Antibody Fv design against a Clostridiaceae LexA repressor DNA-binding domain-containing protein

Target sequence: MLTANQEKVLNSIKFYYRMFGDSPSIRDIGELCNIRSTNTVHKHLQILKQKGYISIENSKARAIRLLA

Starting Fv, numbered sequentially along each chain: VH: QVQLQESGPGLVKPSETLSLTCTVSGGSISEEGYSSGWIRQPPGKGLEWIGSIDDSGSTNYNPSLKSRVTISVDTSKNQFSLKMNSMTAADTAVYYCARILSERSLITNGIIMAVFDYWGQGTLVTVSS VL: QSALTQPPSVSGAPGQRVAISCTGSSANIGDGENVHWYQQLPRTAPKLLIYGNSFRHSGVPDRFSGSQSGTSASLVITGLQPEDEADYFCQSYDDSLNALVFGTGTKVTVL

Co-folded model of the target and the binder:
């Protein structure tokens, strides 16, 4: 189960993929979610990864992938 | 490219029901992540969202209009429709159909991140006796 | 009483900068809801201009930019052109109204 902020981050990733056909960056997510801290965005992404909603490829830009 | 076209009567008598259809071409109304919606604009005034229907058939309505609005889809014709009961002179407006990129919150069951990315050209509906 | 309030009109000469405010509340923009912007040329349907606060839609010139801060959003047009003369509407979601809401609209006049 996701918190409201975690769902917002997940939905921003879905939204970005539908608009651009590619992964958002951390900065793109922050802009869509009105989160100024990249550390806070990163924390949310780790939680979404732990819960199985996304995967993140290390060392690559635009590396977030949606998992069913 | 997705195109939307409204059709229906331009004149409705007071207390009667408005019925409009939006025909979508260049894409499927059943595409995941997209909803189909209606917006209206009284002449010389602003825009008001009426409601939407998503790819699963779930509807969301503007609460100010909810009691008299029904939106439905006919996937075999790639069409969606608006019915609005109990029309009054205040309902005279240009009615637009539009495609909406949106998500539904699983927590609140509300519409989130909704943007109207393609619009029909609009059709004027006048409510007059 | 609109949930999103815009100035009724703004004007500028060709080449100048104009800004359009969209003033909301804690129930919409202040709650982190995205702001989208639409351009409506005379006698035409609205057209998506900016979405997700600051992302330009395909084909929109870079002289259009959007931003959001606090409970408000702004659309800025630099290098104003005669074809920019139109009505502009912001749009967001309002949690207290449980509805998608449009701003009151701003007519941009090019002098």
């Amino acid at each position: 189960m996701l918190t409201a902020n975690q769902e917002k981050v997940l939905n921003s990733i879905k939204f970005y993929y539908r608009m651009f056909g590619d992964s958002p960056s951390i900065r793109d997510i922050g802009e869509l979610c009105n989160i100024r801290s990249t550390n806070t965005v990163h924390k949310h992404l780790q939680i979404l990864k732990q819960k199985g909603y996304i995967s993140i490829e290390n060392s690559k830009a635009r590396a977030i992938r949606l998992l069913a | 490219q997705v195109q939307l076209q409204e059709s229906g009567p331009g004149l409705v008598k007071p207390s009667e029901t408005l019925s409009l259809t939006c025909t979508v071409s260049g894409g499927s109304i059943s595409e995941e992540g997209y909803s189909s919606g209606w917006i209206r604009q009284p002449p010389g005034k602003g825009l008001e969202w009426i409601g939407s229907i998503d790819d699963s058939g779930s509807t969301n309505y503007n609460p100010s209009l909810k009691s008299r609005v029904t939106i439905s889809v006919d996937t075999s014709k790639n069409q969606f429709s608006l019915k609005m009961n109990s029309m009054t002179a205040a309902d005279t407006a240009v009615y637009y159909c539009a495609r909406i990129l949106s998500e539904r919150s699983l927590i609140t069951n509300g519409i989130i991140m909704a943007v109207f990315d393609y619009w029909g050209q609009g059709t004027l509906v006048t409510v007059s006796s | 009483q609109s949930a999103l309030t815009q100035p009724p009109s703004v004007s500028g000469a060709p080449g100048q900068r104009v800004a359009i405010s969209c003033t909301g509340s804690s129930a919409n923009i202040g709650d982190g809801e995205n702001v989208h912007w639409y351009q409506q040329l005379p006698r035409t349907a609205p057209k998506l201009l900016i979405y997700g606060n600051s992302f330009r839609h395909s084909g929109v010139p870079d002289r259009f930019s959007g931003s959001q801060s606090g409970t408000s959003a702004s659309l800025v047009i630099t290098g104003l052109q005669p074809e920019d003369e139109a009505d502009y509407f912001c749009q967001s979601y309002d949690d207290s109204l449980n509805a998608l809401v449009f701003g009151t609209g701003t007519k941009v006049t090019v002098l």

None of these antibodies was made or assayed, and all structures and binding effects are predictions.

Step 1. Heavy-chain M113Y and light-chain N34S together weakened predicted binding. In the parent, Met113 of CDR-H3 lay against target Asn11, Ser12 and Phe15, while Asn34 of CDR-L1 hydrogen-bonded to the target's Leu32 backbone. The variant could not be placed reliably. Tyrosine may have been too bulky or serine too short, but the edits were not separated.

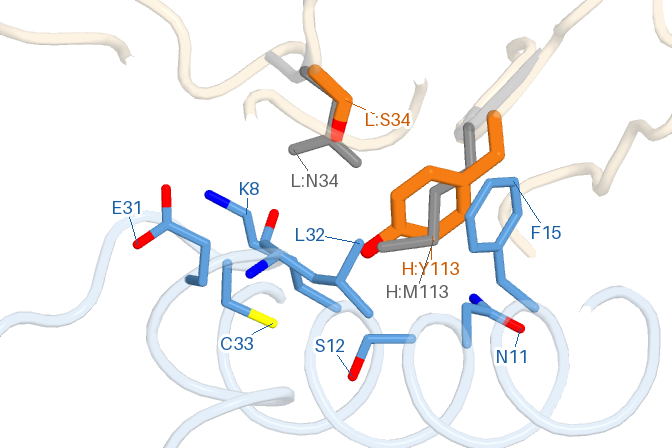
Heavy-chain M113Y and light-chain N34S near target Asn11, Phe15 and Leu32, with old side chains gray, new ones orange and target residues blue. The close-ups each come from a single predicted structure, whose polar contacts are dashed; some don't hold up in repeat predictions, and the text doesn't count them.

Step 2. Heavy-chain L106I, in CDR-H3, ranked about level with the parent and was not kept. Both residues hydrogen-bonded to target Glu7 through their backbone, which probably explains why the swap mattered little.

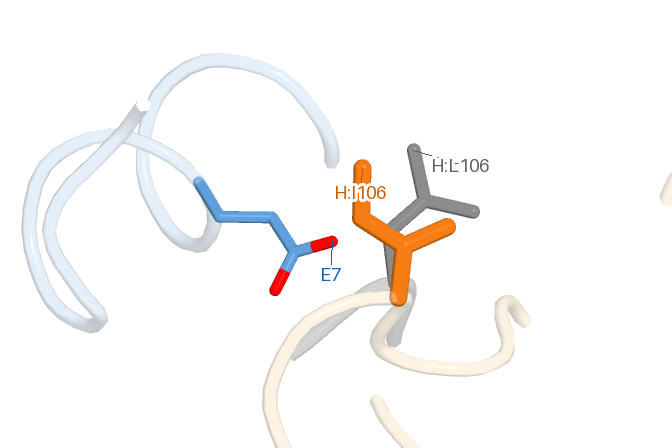
Heavy-chain L106I beside target Glu7.

Step 3. With light-chain G32R and G52I, the design scored below the parent. The backbone of Gly32 in CDR-L1 had hydrogen-bonded to target Asn34, and Gly52 in CDR-L2 had grazed target Glu31 and Leu32. No dependable pose emerged, and either large side chain might have crowded a close approach.

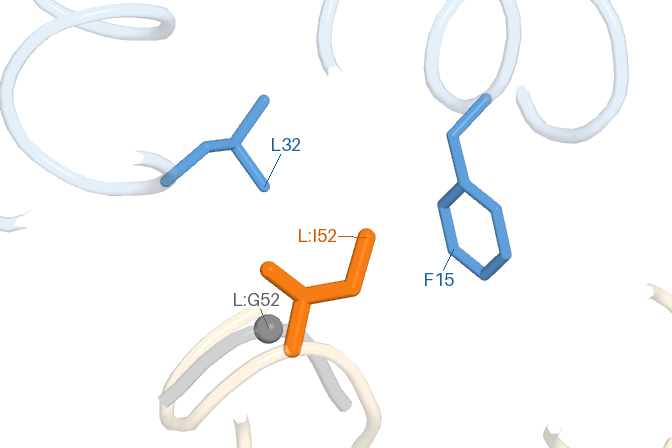
Light-chain G52I with target Phe15 and Leu32.

Step 4. Heavy-chain L101Y was expected to hurt binding. Leu101 of CDR-H3 had rested against Phe15, Arg18 and Met19 on a target helix. The variant's placement was uncertain, though a rigid ring may simply not fit among those large side chains.

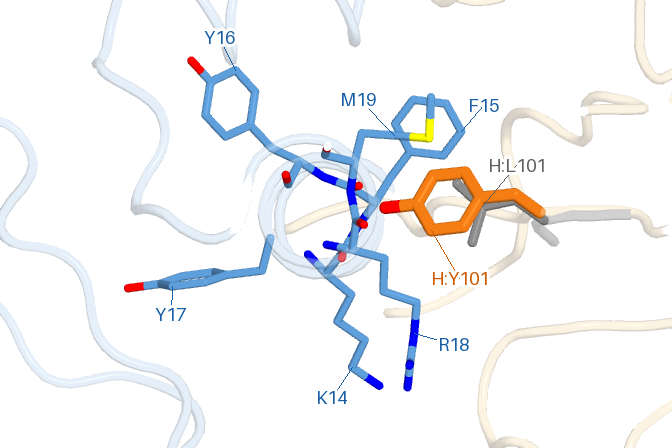
Heavy-chain L101Y laid onto the parent's pose, near target Phe15, Arg18 and Met19.

Step 5. The variant carrying heavy-chain M113I and light-chain N34L ranked lower. Isoleucine put a branched side chain where flexible methionine had met target Asn11, Ser12 and Phe15, and leucine could not repeat asparagine's hydrogen bond to the target's Leu32 backbone. Without a trustworthy pose, the cause stayed unclear.

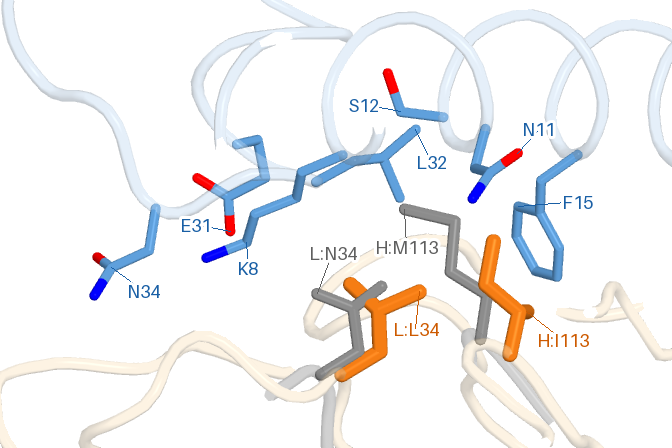
Heavy-chain M113I and light-chain N34L near target Asn11, Phe15 and Leu32.

Step 6. Heavy-chain L101N strengthened predicted binding and gave a new parent. Asn101 kept leucine's contacts with target Phe15, Arg18 and Met19 and added a hydrogen bond to Arg18. An amide of about leucine's size apparently suited this partly polar site, even though light-chain Asn53 lost its hydrogen bond to target Asn34.

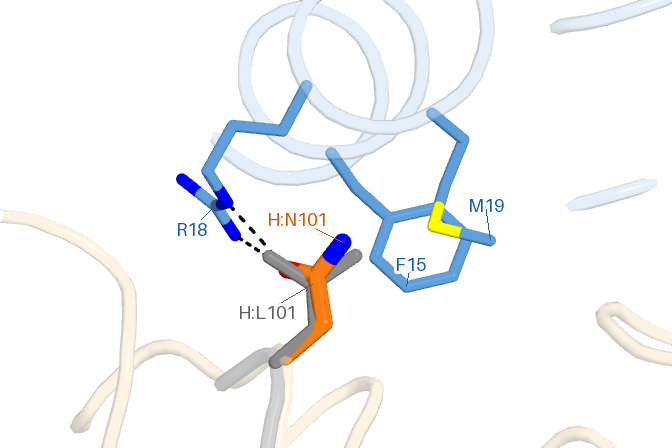
Heavy-chain L101N among target Phe15, Arg18 and Met19.

Step 7. Heavy-chain G33A with light-chain G32Q was predicted to bind more weakly. Gly33 of CDR-H1 had only brushed target Arg18, while the backbone of light-chain Gly32 had hydrogen-bonded to target Lys8 and Asn34. The modelled complex was unreliable. Either loop may have depended on glycine's small size or backbone freedom.

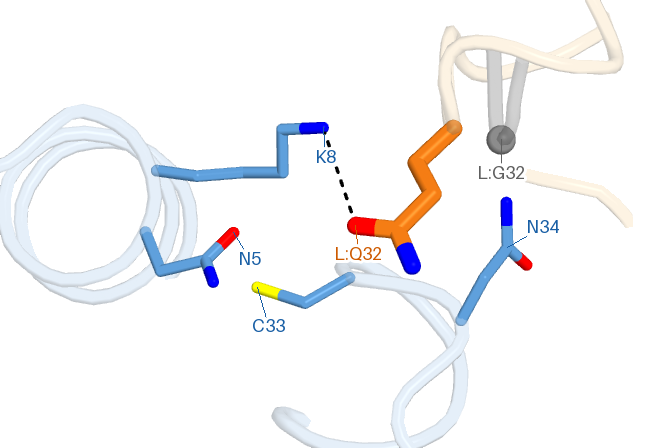
Light-chain G32Q near target Lys8 and Asn34.

Step 8. Light-chain F55I scored below the parent. The ring of Phe55 in CDR-L2 had spread across target Tyr16, Phe20, Asp28, Glu31 and Leu32. The isoleucine variant found no convincing pose, suggesting that a compact hydrophobic group could not replace that broad, flat surface.

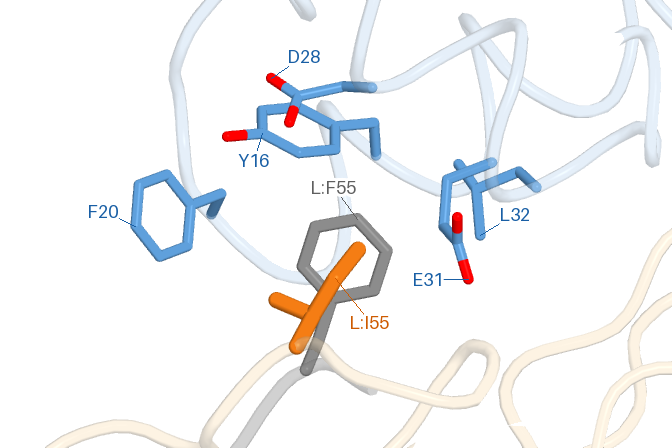
Light-chain F55I with target Tyr16, Phe20, Asp28, Glu31 and Leu32.

Step 9. Combining heavy-chain I107V with light-chain G52R made predicted binding far weaker. Ile107 of CDR-H3 had covered target Thr3, Ala4 and Glu7, and Gly52 had just reached target Glu31 and Leu32. The new arrangement was unresolved. Valine offered less surface, but crowding at light-chain position 52, as suspected in step 3, was also plausible.

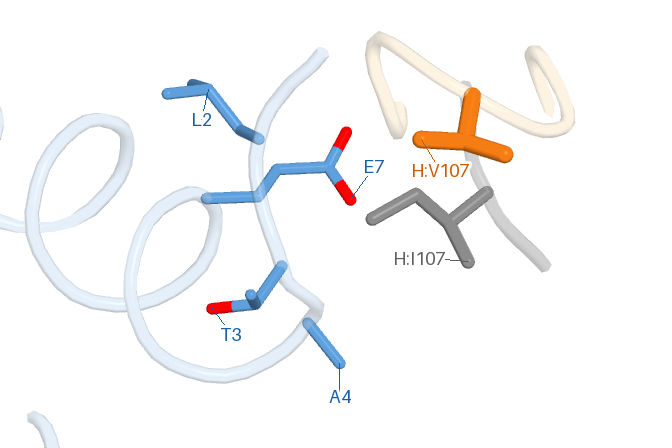
Heavy-chain I107V beside target Leu2, Thr3, Ala4 and Glu7.

Step 10. Heavy-chain N101E plus M113I ranked far lower. Both parent residues had touched target Phe15, and Asn101 had hydrogen-bonded to Arg18. Glutamate might have paired with that arginine, but no credible pose showed it. Its extra length and charge beside Phe15 and Met19 may have been costly, although the accompanying edit prevented a firm conclusion.

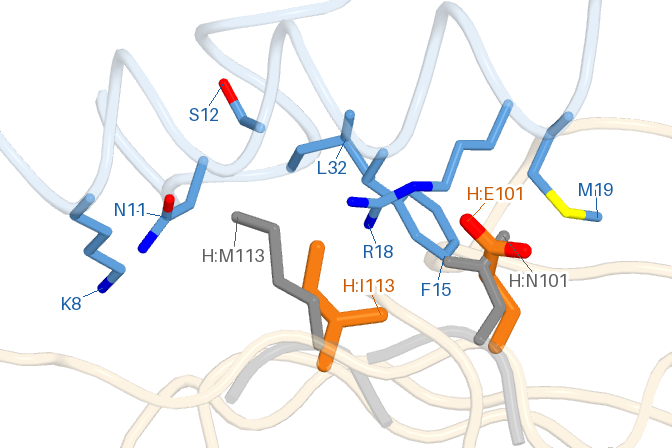
Heavy-chain N101E and M113I near target Phe15, Arg18 and Met19.

Step 11. Light-chain F55L was predicted to bind more weakly than the parent. Leucine still reached target Tyr16 and Leu32 but gave up Phe20, Asp28 and Glu31. Taken with step 8, this suggested that the patch needed the breadth of a ring as well as hydrophobicity.

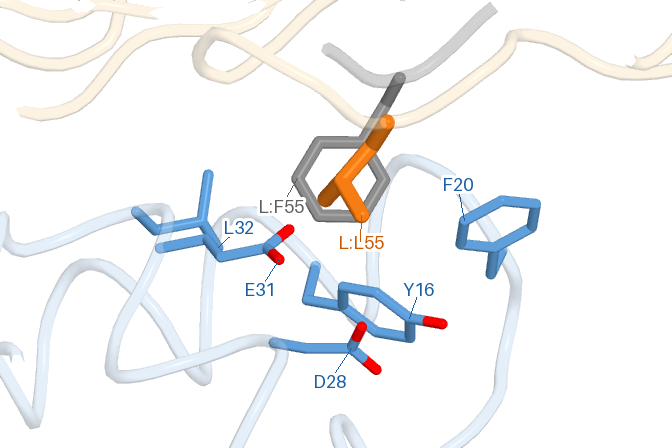
Light-chain F55L with target Tyr16, Phe20, Asp28, Glu31 and Leu32.

Step 12. Heavy-chain S105H and light-chain S54Y together scored far below the parent. Ser105 in CDR-H3 had hydrogen-bonded to target Glu7, and Ser54 in CDR-L2 to target Glu31. The variant had no well-defined position on the target. A small hydroxyl suits a nearby carboxylate, and either ring may have been too large to preserve that geometry.

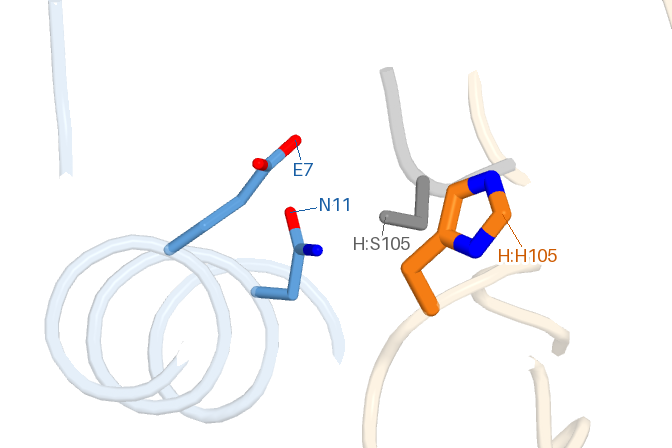
Heavy-chain S105H near target Glu7 and Asn11.

Step 13. Heavy-chain I112D with M113I was expected to help binding, and both edits were carried forward. Ile112 of CDR-H3 had merely leaned on target Asn11, whereas Asp112 hydrogen-bonded to it and lay against Lys8, despite the like charge of nearby Glu7. Ile113 kept only Phe15 of methionine's partners, and heavy-chain Glu103 gained contact with target Lys14. Since M113I had also appeared in lower-ranked pairs, aspartate's polar fit was a plausible source of the gain, but it was never tried alone.

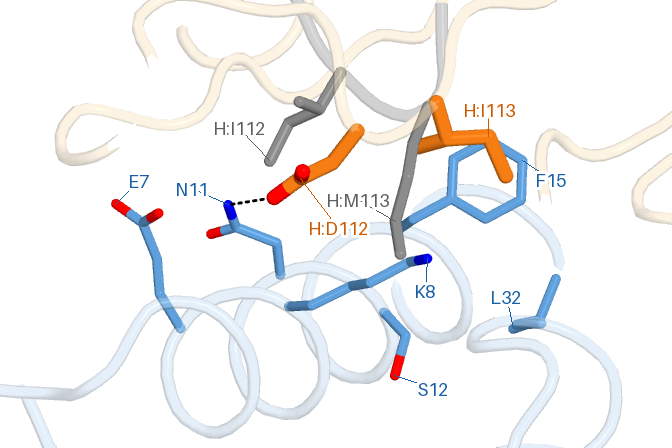
Heavy-chain I112D and M113I near target Glu7, Lys8, Asn11 and Phe15.

Step 14. With heavy-chain S102I, the design ranked higher and became the parent. This CDR-H3 position made the same backbone hydrogen bond to target Arg18 before and after, so the contacts did not explain the gain.

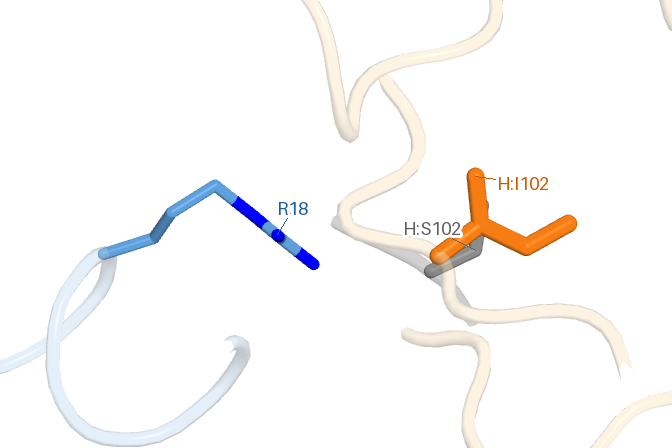
Heavy-chain S102I beside target Arg18.

Step 15. Predicted binding was stronger with heavy-chain N109G and light-chain H57Y, and both were kept. Position 109 in CDR-H3 had no lasting target contact as either residue. In CDR-L2, His57 had skimmed target Met19, and Tyr57 settled against it. Aromatic rings pair well with methionine, but an effect of glycine on the loop could not be excluded.

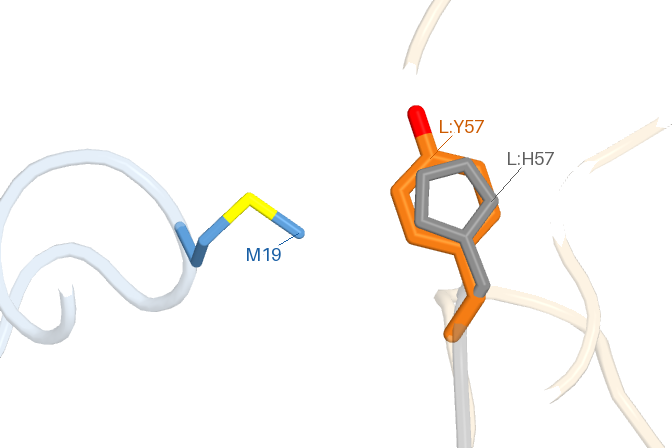
Light-chain H57Y beside target Met19.

Step 16. Heavy-chain D117L with light-chain N34L was predicted to bind more tightly and replaced the parent. Asp117 of CDR-H3 had scarcely reached target Met19, while Leu117 gave it a nonpolar neighbor. Light-chain Leu34 stayed against target Leu32 without asparagine's hydrogen bond, and light-chain Asn53 and Ser54 lost their bonds to target Glu31. Better hydrophobic contact may have outweighed those losses, though neither edit was isolated and N34L had been part of a lower-ranked pair in step 5.

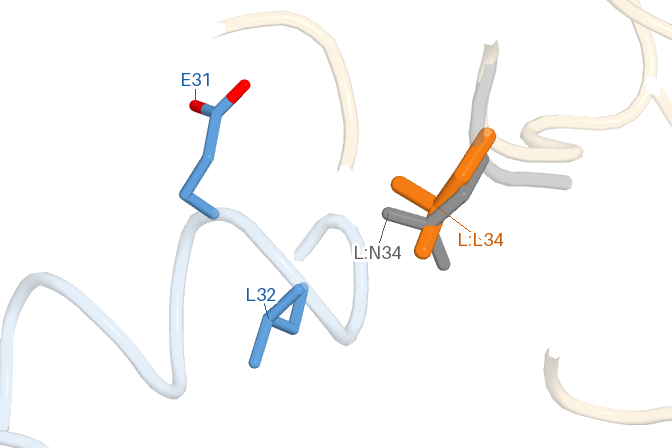
Light-chain N34L near target Glu31 and Leu32.

Step 17. Heavy-chain I113S ranked far lower. Serine still touched target Phe15, but heavy-chain Asn101 and Ile102 lost their hydrogen bonds to target Arg18, and Glu103 no longer lay along it. New contacts from heavy-chain Glu103 and Val115 and light-chain Tyr51 to target Phe15, Met19 and Phe20, respectively, did not compensate. Isoleucine's bulk may have held CDR-H3 in position to engage Arg18.

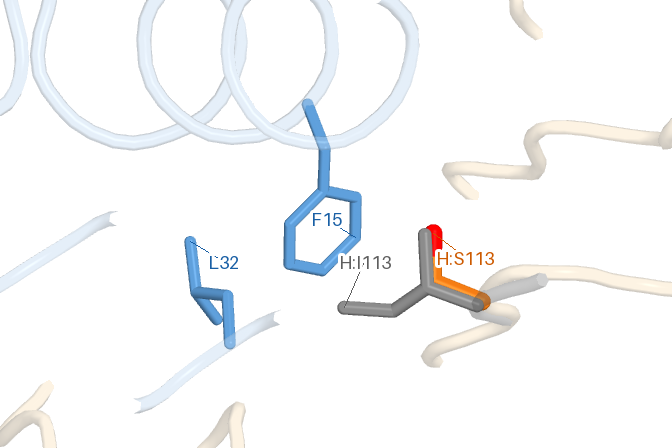
Heavy-chain I113S with target Phe15 and Leu32.

The best design came from step 16 and ranked far above the start, with a confidently modelled interface. It carried heavy-chain L101N, S102I, N109G, I112D, M113I and D117L, and light-chain N34L and H57Y.

Final sequence: VH: QVQLQESGPGLVKPSETLSLTCTVSGGSISEEGYSSGWIRQPPGKGLEWIGSIDDSGSTNYNPSLKSRVTISVDTSKNQFSLKMNSMTAADTAVYYCARINIERSLITGGIDIAVFLYWGQGTLVTVSS VL: QSALTQPPSVSGAPGQRVAISCTGSSANIGDGELVHWYQQLPRTAPKLLIYGNSFRYSGVPDRFSGSQSGTSASLVITGLQPEDEADYFCQSYDDSLNALVFGTGTKVTVL

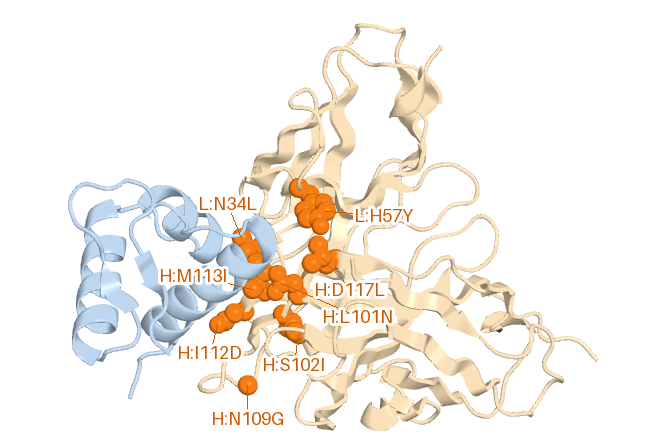
The final complex, with the target pale blue, the Fv pale orange and side chains that differ from the start as orange spheres.

The predictions favored nonpolar cover for target Phe15 and Met19. Heavy-chain Ile113 and Val115 met Phe15, heavy-chain Leu117 and light-chain Tyr57 met Met19, and light-chain framework Tyr51 touched both. The target patch around Tyr16 and Leu32 preferred the ring of light-chain Phe55 to either aliphatic replacement.

Along the same target helix, the favored designs offered polar partners. Target Arg18 took a hydrogen bond from heavy-chain Asn101, a salt bridge from Glu103 and backbone bonds from Gly33 and Ile102. Target Asn11 bonded to heavy-chain Asp112 and the Arg104 backbone, and target Glu7 to heavy-chain Ser105 and the Leu106 backbone, while Ile107 covered the target's N-terminal end.

The clearest things to avoid, by these predictions, were tyrosine at heavy-chain 101, serine at heavy-chain 113 and loss of the ring at light-chain 55. Enlarging light-chain Gly32, Gly52 or Ser54, or heavy-chain Gly33 or Ser105, also looked unfavorable, but that evidence came only from paired edits with uncertain poses.